Side-chain changes in a nanobody against a transglutaminase-like protein

A largely helical protein surface that mixes charged and hydrophobic side chains poses a double problem: a binder must cover the nonpolar groups without cutting the charges off from water or a partner. The site studied here, on a transglutaminase-like superfamily protein, was of this kind, and the binder was a nanobody. All structures and reported effects on binding came from computation, not experiment.

Target sequence: MAPEISERIKLFKMVRDIPYYIAVNEGEQGYECVTKPEMLSKLLRATGLKTRDIVCYFKWEDLSLPKKLLKISHDNPETHGYIEVFIPETNKWVKVDPNWDSRIDHPKIPIAEWDGLTDTKLAVIPIKTLSPEESTAFNSQDVGDEREKYMERNLQFFKALNKWLRSIRKPI

Starting nanobody: DVQLQESGGGLVQAGGSLRLSCAASGSSVFTILSGWWRQAPGKEREFVARIFIDGDAVLADSVKGRFTISIDSAENTLALQMNRLKPEDTAVYYCFAANGYDYWGQGTQVTVSS

Modelled complex:
């Protein structure tokens, strides 16, 4: 395998396999659909690749989550971020989504694999996908106190999601 | 706030060796991908070497076989061993780390005289 391609796969796996976690306590670090694509984007750019942000909308109900979890109040639709990477070998932009970690042991959660050249699976089922320009604008917004209100509305759902994911992970 | 600081630069004769070191103040940042870039006067910054936390390294073709990159996790430092130096290695050398945030040092001058 060409060294450049193996490097892409390695960086993808390192970011993907940080356990997915939505920060729910003050000062806590999360590793989810905002943080993971941002980390991967920066790492791939450090190797000389071009990347761009993509934001999409999805419904939590369209994912194969337990019904008890889905009954907890949450925003719907929700936003999800991933990146596109420009592949010099094929002269194409490809989708790269490092969201769900591979320790999650559930047949209906789409754990992505990447060959360093083509699209990965996406972590969600998009109902609307923003253009790269719209996605950059979305990610640049100063949301002020809307962030705190968002977290308050979704806090119990995020706590339950984190707990459920922990319960279904394979041991290290 | 973490800052990276390079050391070990200076003047050396062609064929000589230098070891550059990069220390992080505060928390360790050499946790995913770290490396060295250099910039000669009037030229664009160019890649020299990078290393993953697991020890896998990539070196630029111009320095393969002469330079070695390493991380000392106990000392929280990144190092570049430069052997068989040539005048064309003369540049300011910058360390960098990427772990979800990008960190850059301020640079250290390496001058190789004939």
């Amino acid at each position: 395998m060409a060294p450049e391609i193996s490097e892409r796969i390695k960086l993808f796996k390192m970011v993907r396999d940080i356990p997915y976690y939505i920060a729910v306590n003050e000062g806590e670090q999360g590793y989810e659909c905002v943080t993971k694509p941002e980390m991967l984007s920066k790492l791939l750019r450090a190797t000389g690749l071009k990347t761009r942000d993509i934001v999409c909308y999805f419904k939590w109900e369209d994912l194969s989550l337990p019904k008890k979890l889905l009954k907890i109040s949450h925003d719907n639709p929700e936003t999800h971020g991933y990146i596109e990477v420009f592949i010099p070998e094929t002269n194409k932009w490809v989708k790269v989504d490092p969201n769900w970690d591979s320790r999650i042991d559930h047949p209906k959660i789409p754990i992505a694999e990447w060959d360093g050249l083509t699209d990965t699976k996406l972590a969600v089922i998009p109902i609307k996908t923003l253009s790269p320009e719209e996605s950059t604008a979305f990610n640049s917004q100063d949301v002020g106190d809307e962030r705190e209100k968002y977290m308050e509305r979704n806090l119990q759902f995020f706590k339950a999601l984190n707990k459920w994911l922990r319960s279904i992970r394979k041991p290290i | 706030d973490v800052q990276l600081q390079e050391s070990g630069g200076g003047l050396v004769q062609a064929g000589g060796s230098l070891r550059l070191s990069c220390a992080a103040s505060g928390s360790s940042v050499f946790t995913i991908l770290s490396g060295w870039w250099r910039q000669a006067p009037g030229k664009e910054r160019e890649f020299v070497a990078r290393i993953f936390i697991d020890g896998d390294a990539v070196l630029a073709d111009s320095v393969k076989g002469r330079f070695t990159i390493s991380i000392d996790s106990a000392e929280n430092t990144l190092a570049l061993q430069m052997n068989r130096l040539k005048p064309e290695d003369t540049a300011v050398y910058y360390c960098f780390a990427a772990n979800g945030y990008d960190y850059w040092g301020q640079g250290t001058q390496v001058t190789v005289s004939s």

Numbering runs sequentially along each chain, not by an antibody scheme. Initially, the binder's Ile32 (CDR1) lay against target Met14 and Leu43, and Phe96 (CDR3) against Ala46. In CDR2, Phe52 covered target Glu7, Lys10 and Leu11, Arg50 formed a salt bridge with Glu7, and Asp54 and Asp56 both paired with Lys10. Each trial was compared with the template, the best design so far.

Trial 1 combined R50K and D54S in CDR2, and predicted binding was reduced. The variant could not be placed reliably on the target. Lysine lacks arginine's broad guanidinium group and serine has no charge, so the salt bridges to target Glu7 and Lys10 may both have suffered.

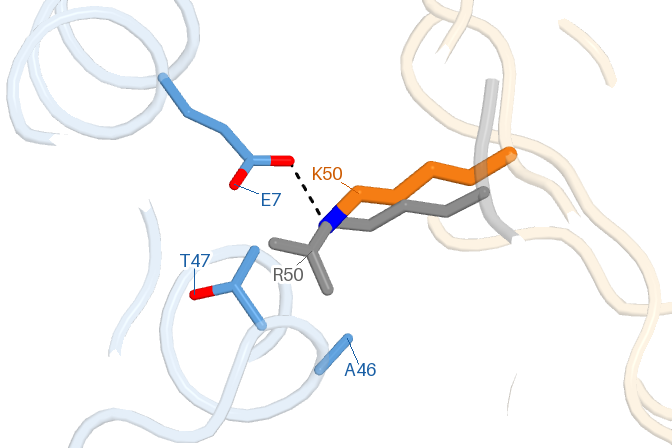
R50K near target Glu7, Ala46 and Thr47, with the old side chain gray, the new one orange and target residues blue. These views use one predicted model apiece and draw its polar contacts as dashes; the text counts only contacts that most of the models share.

Trial 2 made L33I in CDR1, and predicted binding was weaker. Leu33 had only grazed target Leu43, Ala46 and Thr47, yet the isomer left the binding mode uncertain. Such light contacts did not explain the result, though branching nearer the backbone might have disturbed the loop.

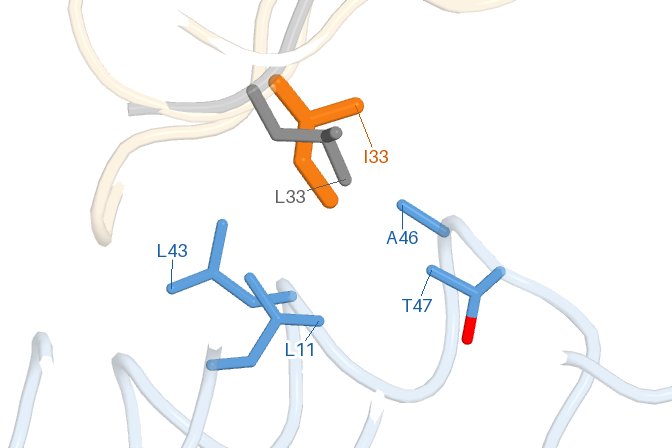
L33I beside target Leu11, Leu43, Ala46 and Thr47.

In trial 3, I32N and L33K in CDR1 had a negative predicted effect, and no dependable complex emerged. Ile32 had rested on target Met14 and Leu43, with Leu33 nearby. An amide and a charged amine were probably poor partners for this greasy patch.

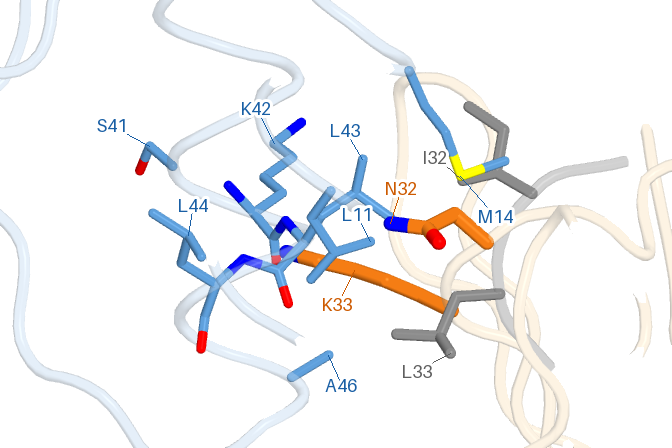
I32N and L33K laid onto the earlier design's pose, near target Leu11, Met14, Leu43 and Ala46.

Trial 4 introduced G100L and D102E in CDR3, and predicted binding was much stronger. Gly100 had skimmed target Met39 and Lys42, whereas Leu100 lay against Gln29 and made a backbone hydrogen bond to Lys42. The longer Glu102 settled against Lys42, which Asp102 had hardly reached, and binder Ile32 gained contact with Met39. Added surface coverage plausibly helped, though neither change was tested alone. This variant became the template.

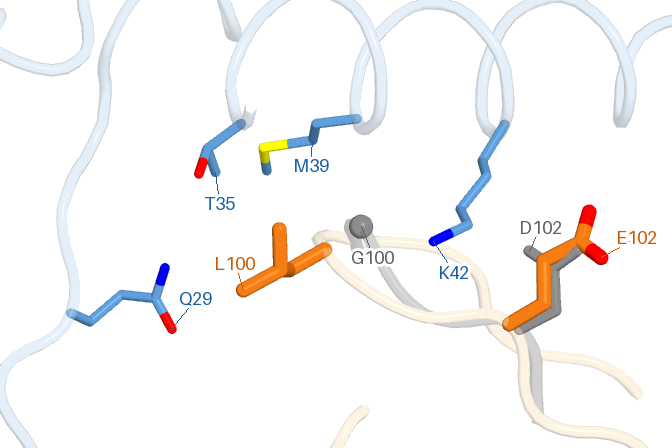
G100L and D102E with target Gln29, Thr35, Met39 and Lys42.

Trial 5 paired R50K with F52W in CDR2, and predicted binding was greatly reduced. In the template, Arg50 bridged to target Glu7 and touched Thr47, while Phe52 nestled among Glu7, Lys10, Leu11 and Met14. The variant's placement was unreliable, perhaps because the indole was too bulky or lysine paired less well.

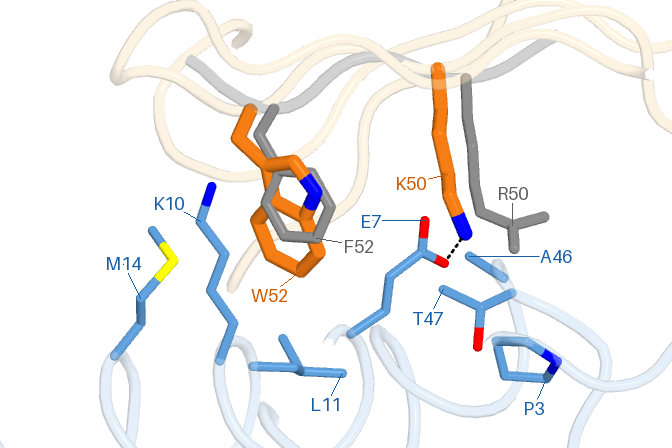
F52W and R50K near target Glu7, Lys10, Leu11, Met14 and Thr47.

In trial 6, R50Q with F52W made predicted binding far weaker, again without a trustworthy pose. Neutral glutamine could not replace the salt bridge to target Glu7. Tryptophan was common to this trial and the previous one, but both also removed Arg50, so the cause stayed unresolved.

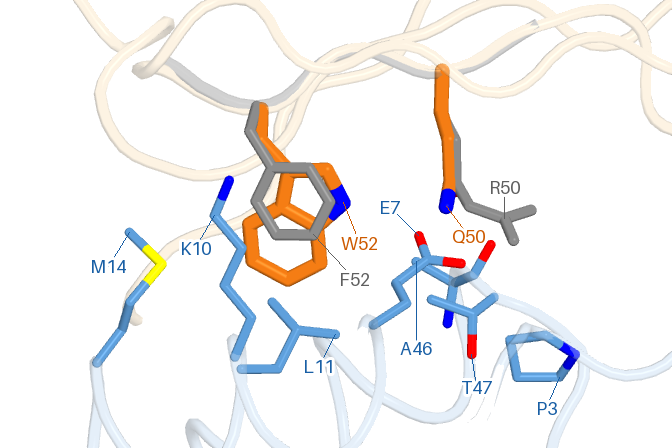
F52W and R50Q laid onto the earlier design's pose, near target Glu7, Lys10, Leu11, Met14 and Thr47.

Trial 7 combined D54Y in CDR2 with L100N in CDR3, and the predicted effect was strongly negative. The modelled complex was too uncertain to read. Tyrosine removed a charge that had paired with target Lys10, and asparagine offered less nonpolar surface to Gln29; either could have mattered.

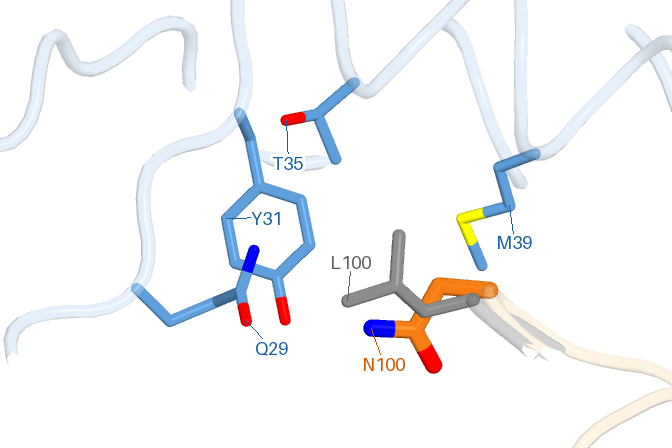
L100N near target Gln29, Tyr31, Thr35 and Met39.

For trial 8, I32M in CDR1 and L100W in CDR3 were expected to reduce affinity sharply. Met32 kept isoleucine's partners, target Met14, Met39 and Leu43. Trp100 retained Gln29 and the backbone bond to Lys42 while spreading onto Tyr31, Thr35 and Met39, and binder Arg50 lay closer against Glu7. These broader contacts did not account for the loss.

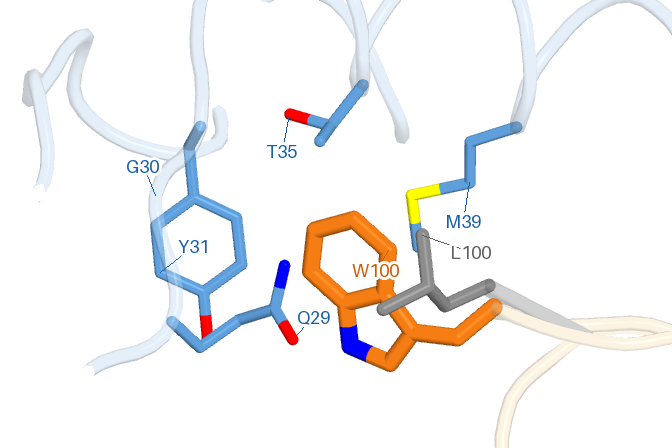
L100W among target Gln29, Tyr31, Thr35 and Met39.

Trial 9 made F52K in CDR2 and L100M in CDR3, and predicted binding was much weaker. Lys52 gained a salt bridge to target Glu7 but lost the ring's contact with Met14. Met100 extended to Tyr31, Thr35 and Met39 without the bond to Lys42, and binder Ile32 left Met14 and Met39. The new charge pair apparently could not offset these losses.

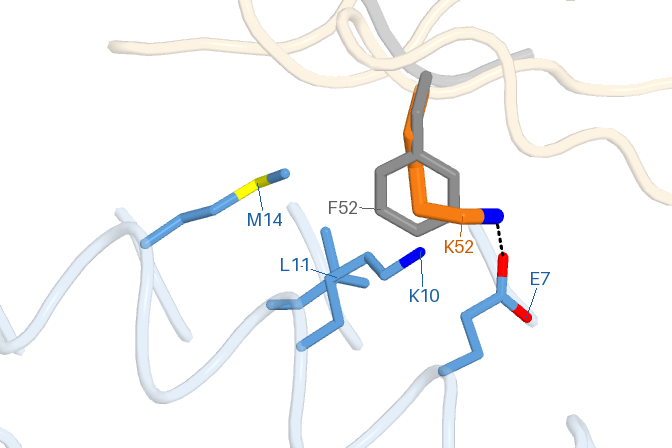
F52K with target Glu7, Lys10, Leu11 and Met14.

With L100Y and E102V in CDR3, trial 10 reduced predicted binding. Tyr100 lay on target Thr35 and Met39, giving up Gln29 and the backbone bond to Lys42. Val102 still touched Lys42 but offered no complementary charge. Either difference might have been responsible.

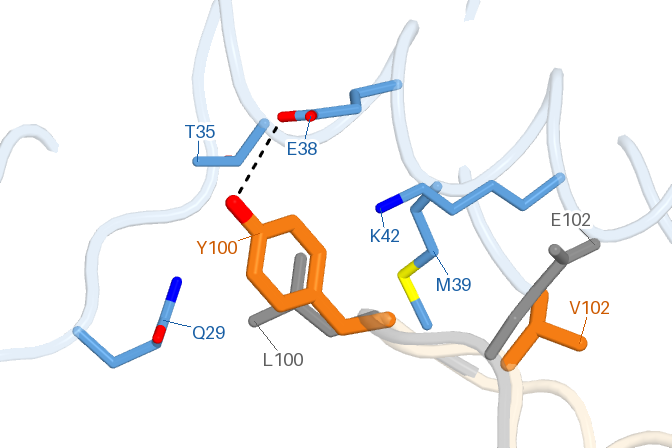
L100Y and E102V near target Gln29, Thr35, Met39 and Lys42.

Trial 11 made V58I in CDR2, and predicted binding was essentially unchanged. The extra carbon turned a glancing approach to target Glu7 into a proper contact, which seemed worth little by itself. The template kept valine.

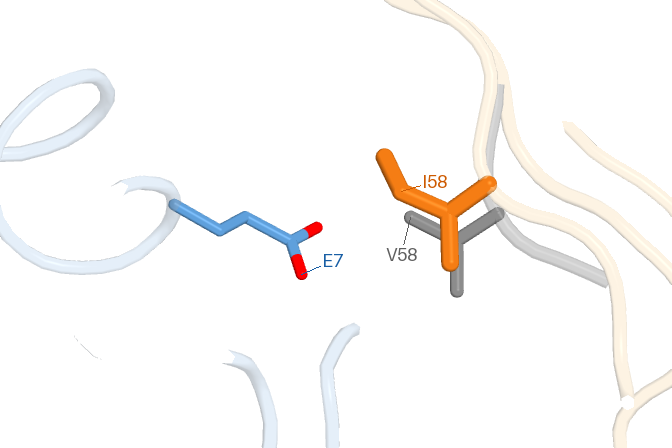
V58I beside target Glu7.

In trial 12, D56S in CDR2 was expected to reduce affinity. The salt bridge to target Lys10 became a hydrogen bond, and binder Phe52 lost contact with Met14. This lone change suggested that a neutral hydroxyl was an inadequate substitute for the carboxylate.

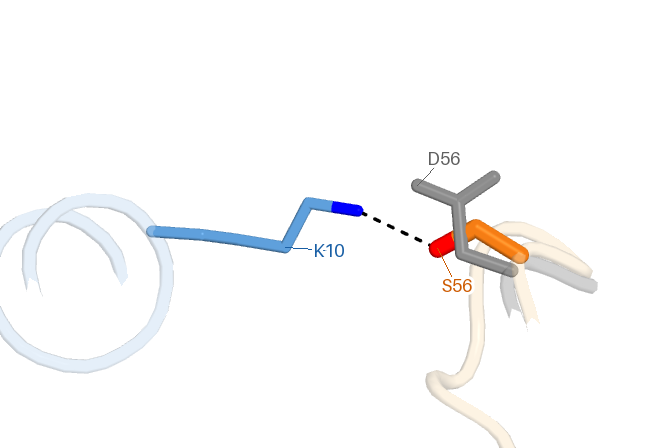
D56S beside target Lys10.

Trial 13 combined V58I in CDR2 with N99G in CDR3, and predicted binding was improved. Ile58 again met target Glu7, while Gly99, like asparagine, only brushed Met39, Lys42 and Leu43. Target Met39 now touched binder Leu100 instead of Ile32. Since V58I alone had been neutral, glycine probably made the difference, perhaps by letting the loop settle. Both changes entered the template.

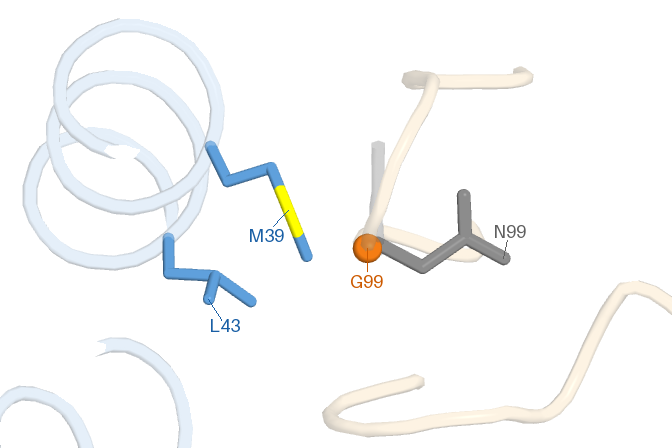
N99G near target Met39 and Leu43.

Trial 14 made L100F in CDR3, with a negative predicted effect. The ring kept target Gln29 and Met39 and added Tyr31 and Thr35, but the backbone bond to Lys42 disappeared. Leucine's shape seemed to matter more than coverage. The lost bond could not explain every setback at this position, since the tryptophan variant had retained it.

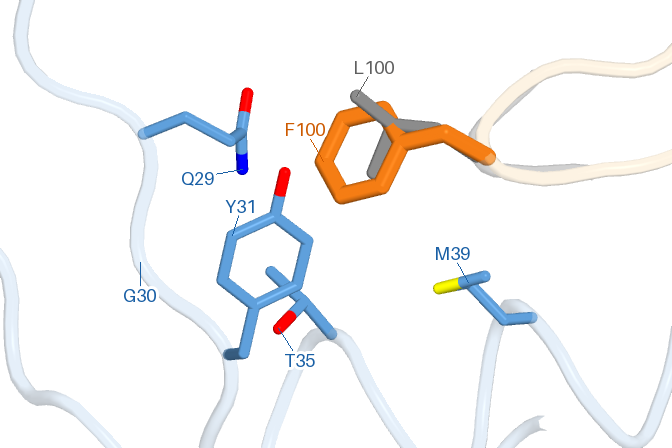
L100F among target Gln29, Tyr31, Thr35 and Met39.

In trial 15, L33W in CDR1 and Y101R in CDR3 greatly weakened predicted binding, leaving no credible placement. Leu33 had by now come to rest on target Leu11, where an indole may have been too large. Tyr101 had sat at the fringe of Gln29 and Lys42, and arginine might have been repelled by that lysine.

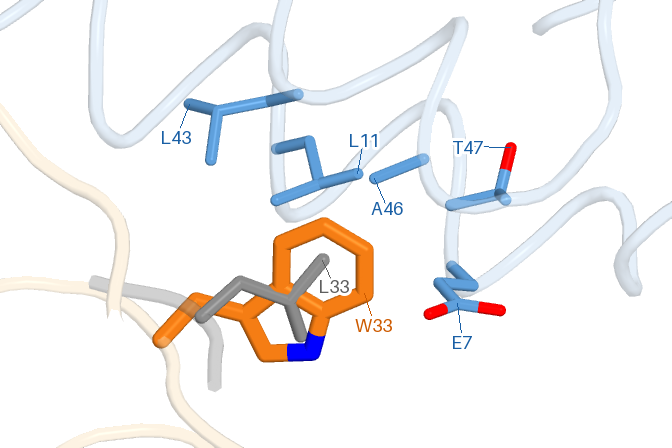
L33W near target Glu7, Leu11, Leu43, Ala46 and Thr47.

Trial 16 joined F52Y in CDR2 to L100I in CDR3, and predicted binding fell sharply. Tyr52 hydrogen-bonded to target Glu7 but lost Met14, while Ile100 added Tyr31 but lost the bond to Lys42. Binder Leu33, Ile58 and Glu102 also parted from Leu11, Glu7 and Lys42, respectively, suggesting a shift across the interface.

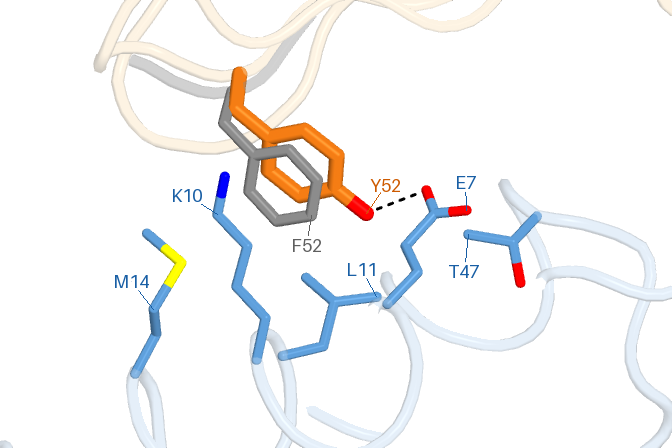
F52Y with target Glu7, Lys10, Leu11, Met14 and Thr47.

Trial 17 made A98V in CDR3, and predicted binding was stronger. Alanine had scarcely reached target Leu43, whereas valine fitted against both Leu43 and Lys42. Filling this space with a small hydrophobic group apparently outweighed the loss of contacts from binder Phe96 to Ala46 and from Glu102 to Lys42. The change was kept.

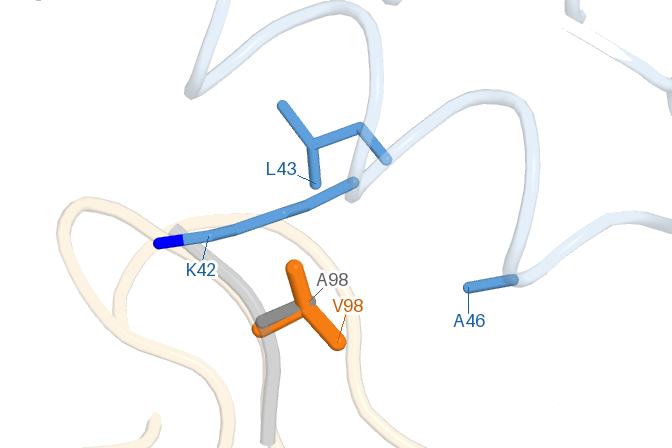
A98V with target Lys42, Leu43 and Ala46.

That variant was the best overall, carrying V58I, A98V, N99G, G100L and D102E. Its modelled interface was confident, and its predicted binding was far stronger than the starting design's.

Final nanobody: DVQLQESGGGLVQAGGSLRLSCAASGSSVFTILSGWWRQAPGKEREFVARIFIDGDAILADSVKGRFTISIDSAENTLALQMNRLKPEDTAVYYCFAVGLYEYWGQGTQVTVSS

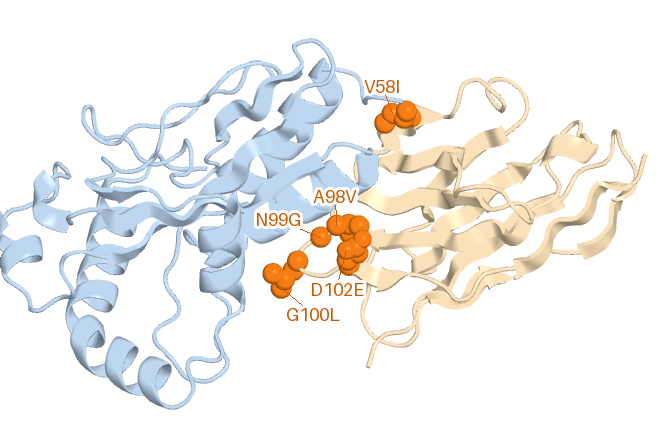
The final complex, with the target pale blue, the binder pale orange and side chains that differ from the start as orange spheres.

For this target, the predictions favored charge pairing beside closely fitted hydrophobic groups. In CDR2, that meant Arg50 for target Glu7, Asp54 and Asp56 for Lys10, and the plain ring of Phe52 reaching Leu11 and Met14. In CDR1, aliphatic Ile32 and Leu33 covered target Leu11, Met14 and Leu43. In CDR3, the preference was for valine at 98 against target Lys42 and Leu43, probably glycine at 99, and leucine at 100 against Gln29 and Met39. Ile58 and Glu102 had no demonstrated benefit of their own.

The predictions disfavored removing the CDR2 charges, putting polar groups on the hydrophobic patch, and replacing Leu33, Phe52 or Leu100, even with close relatives. Only L33I, D56S and L100F showed such a penalty in isolation, so the other cautions rested on paired changes. Throughout, touching more of the target was no guarantee of stronger predicted binding.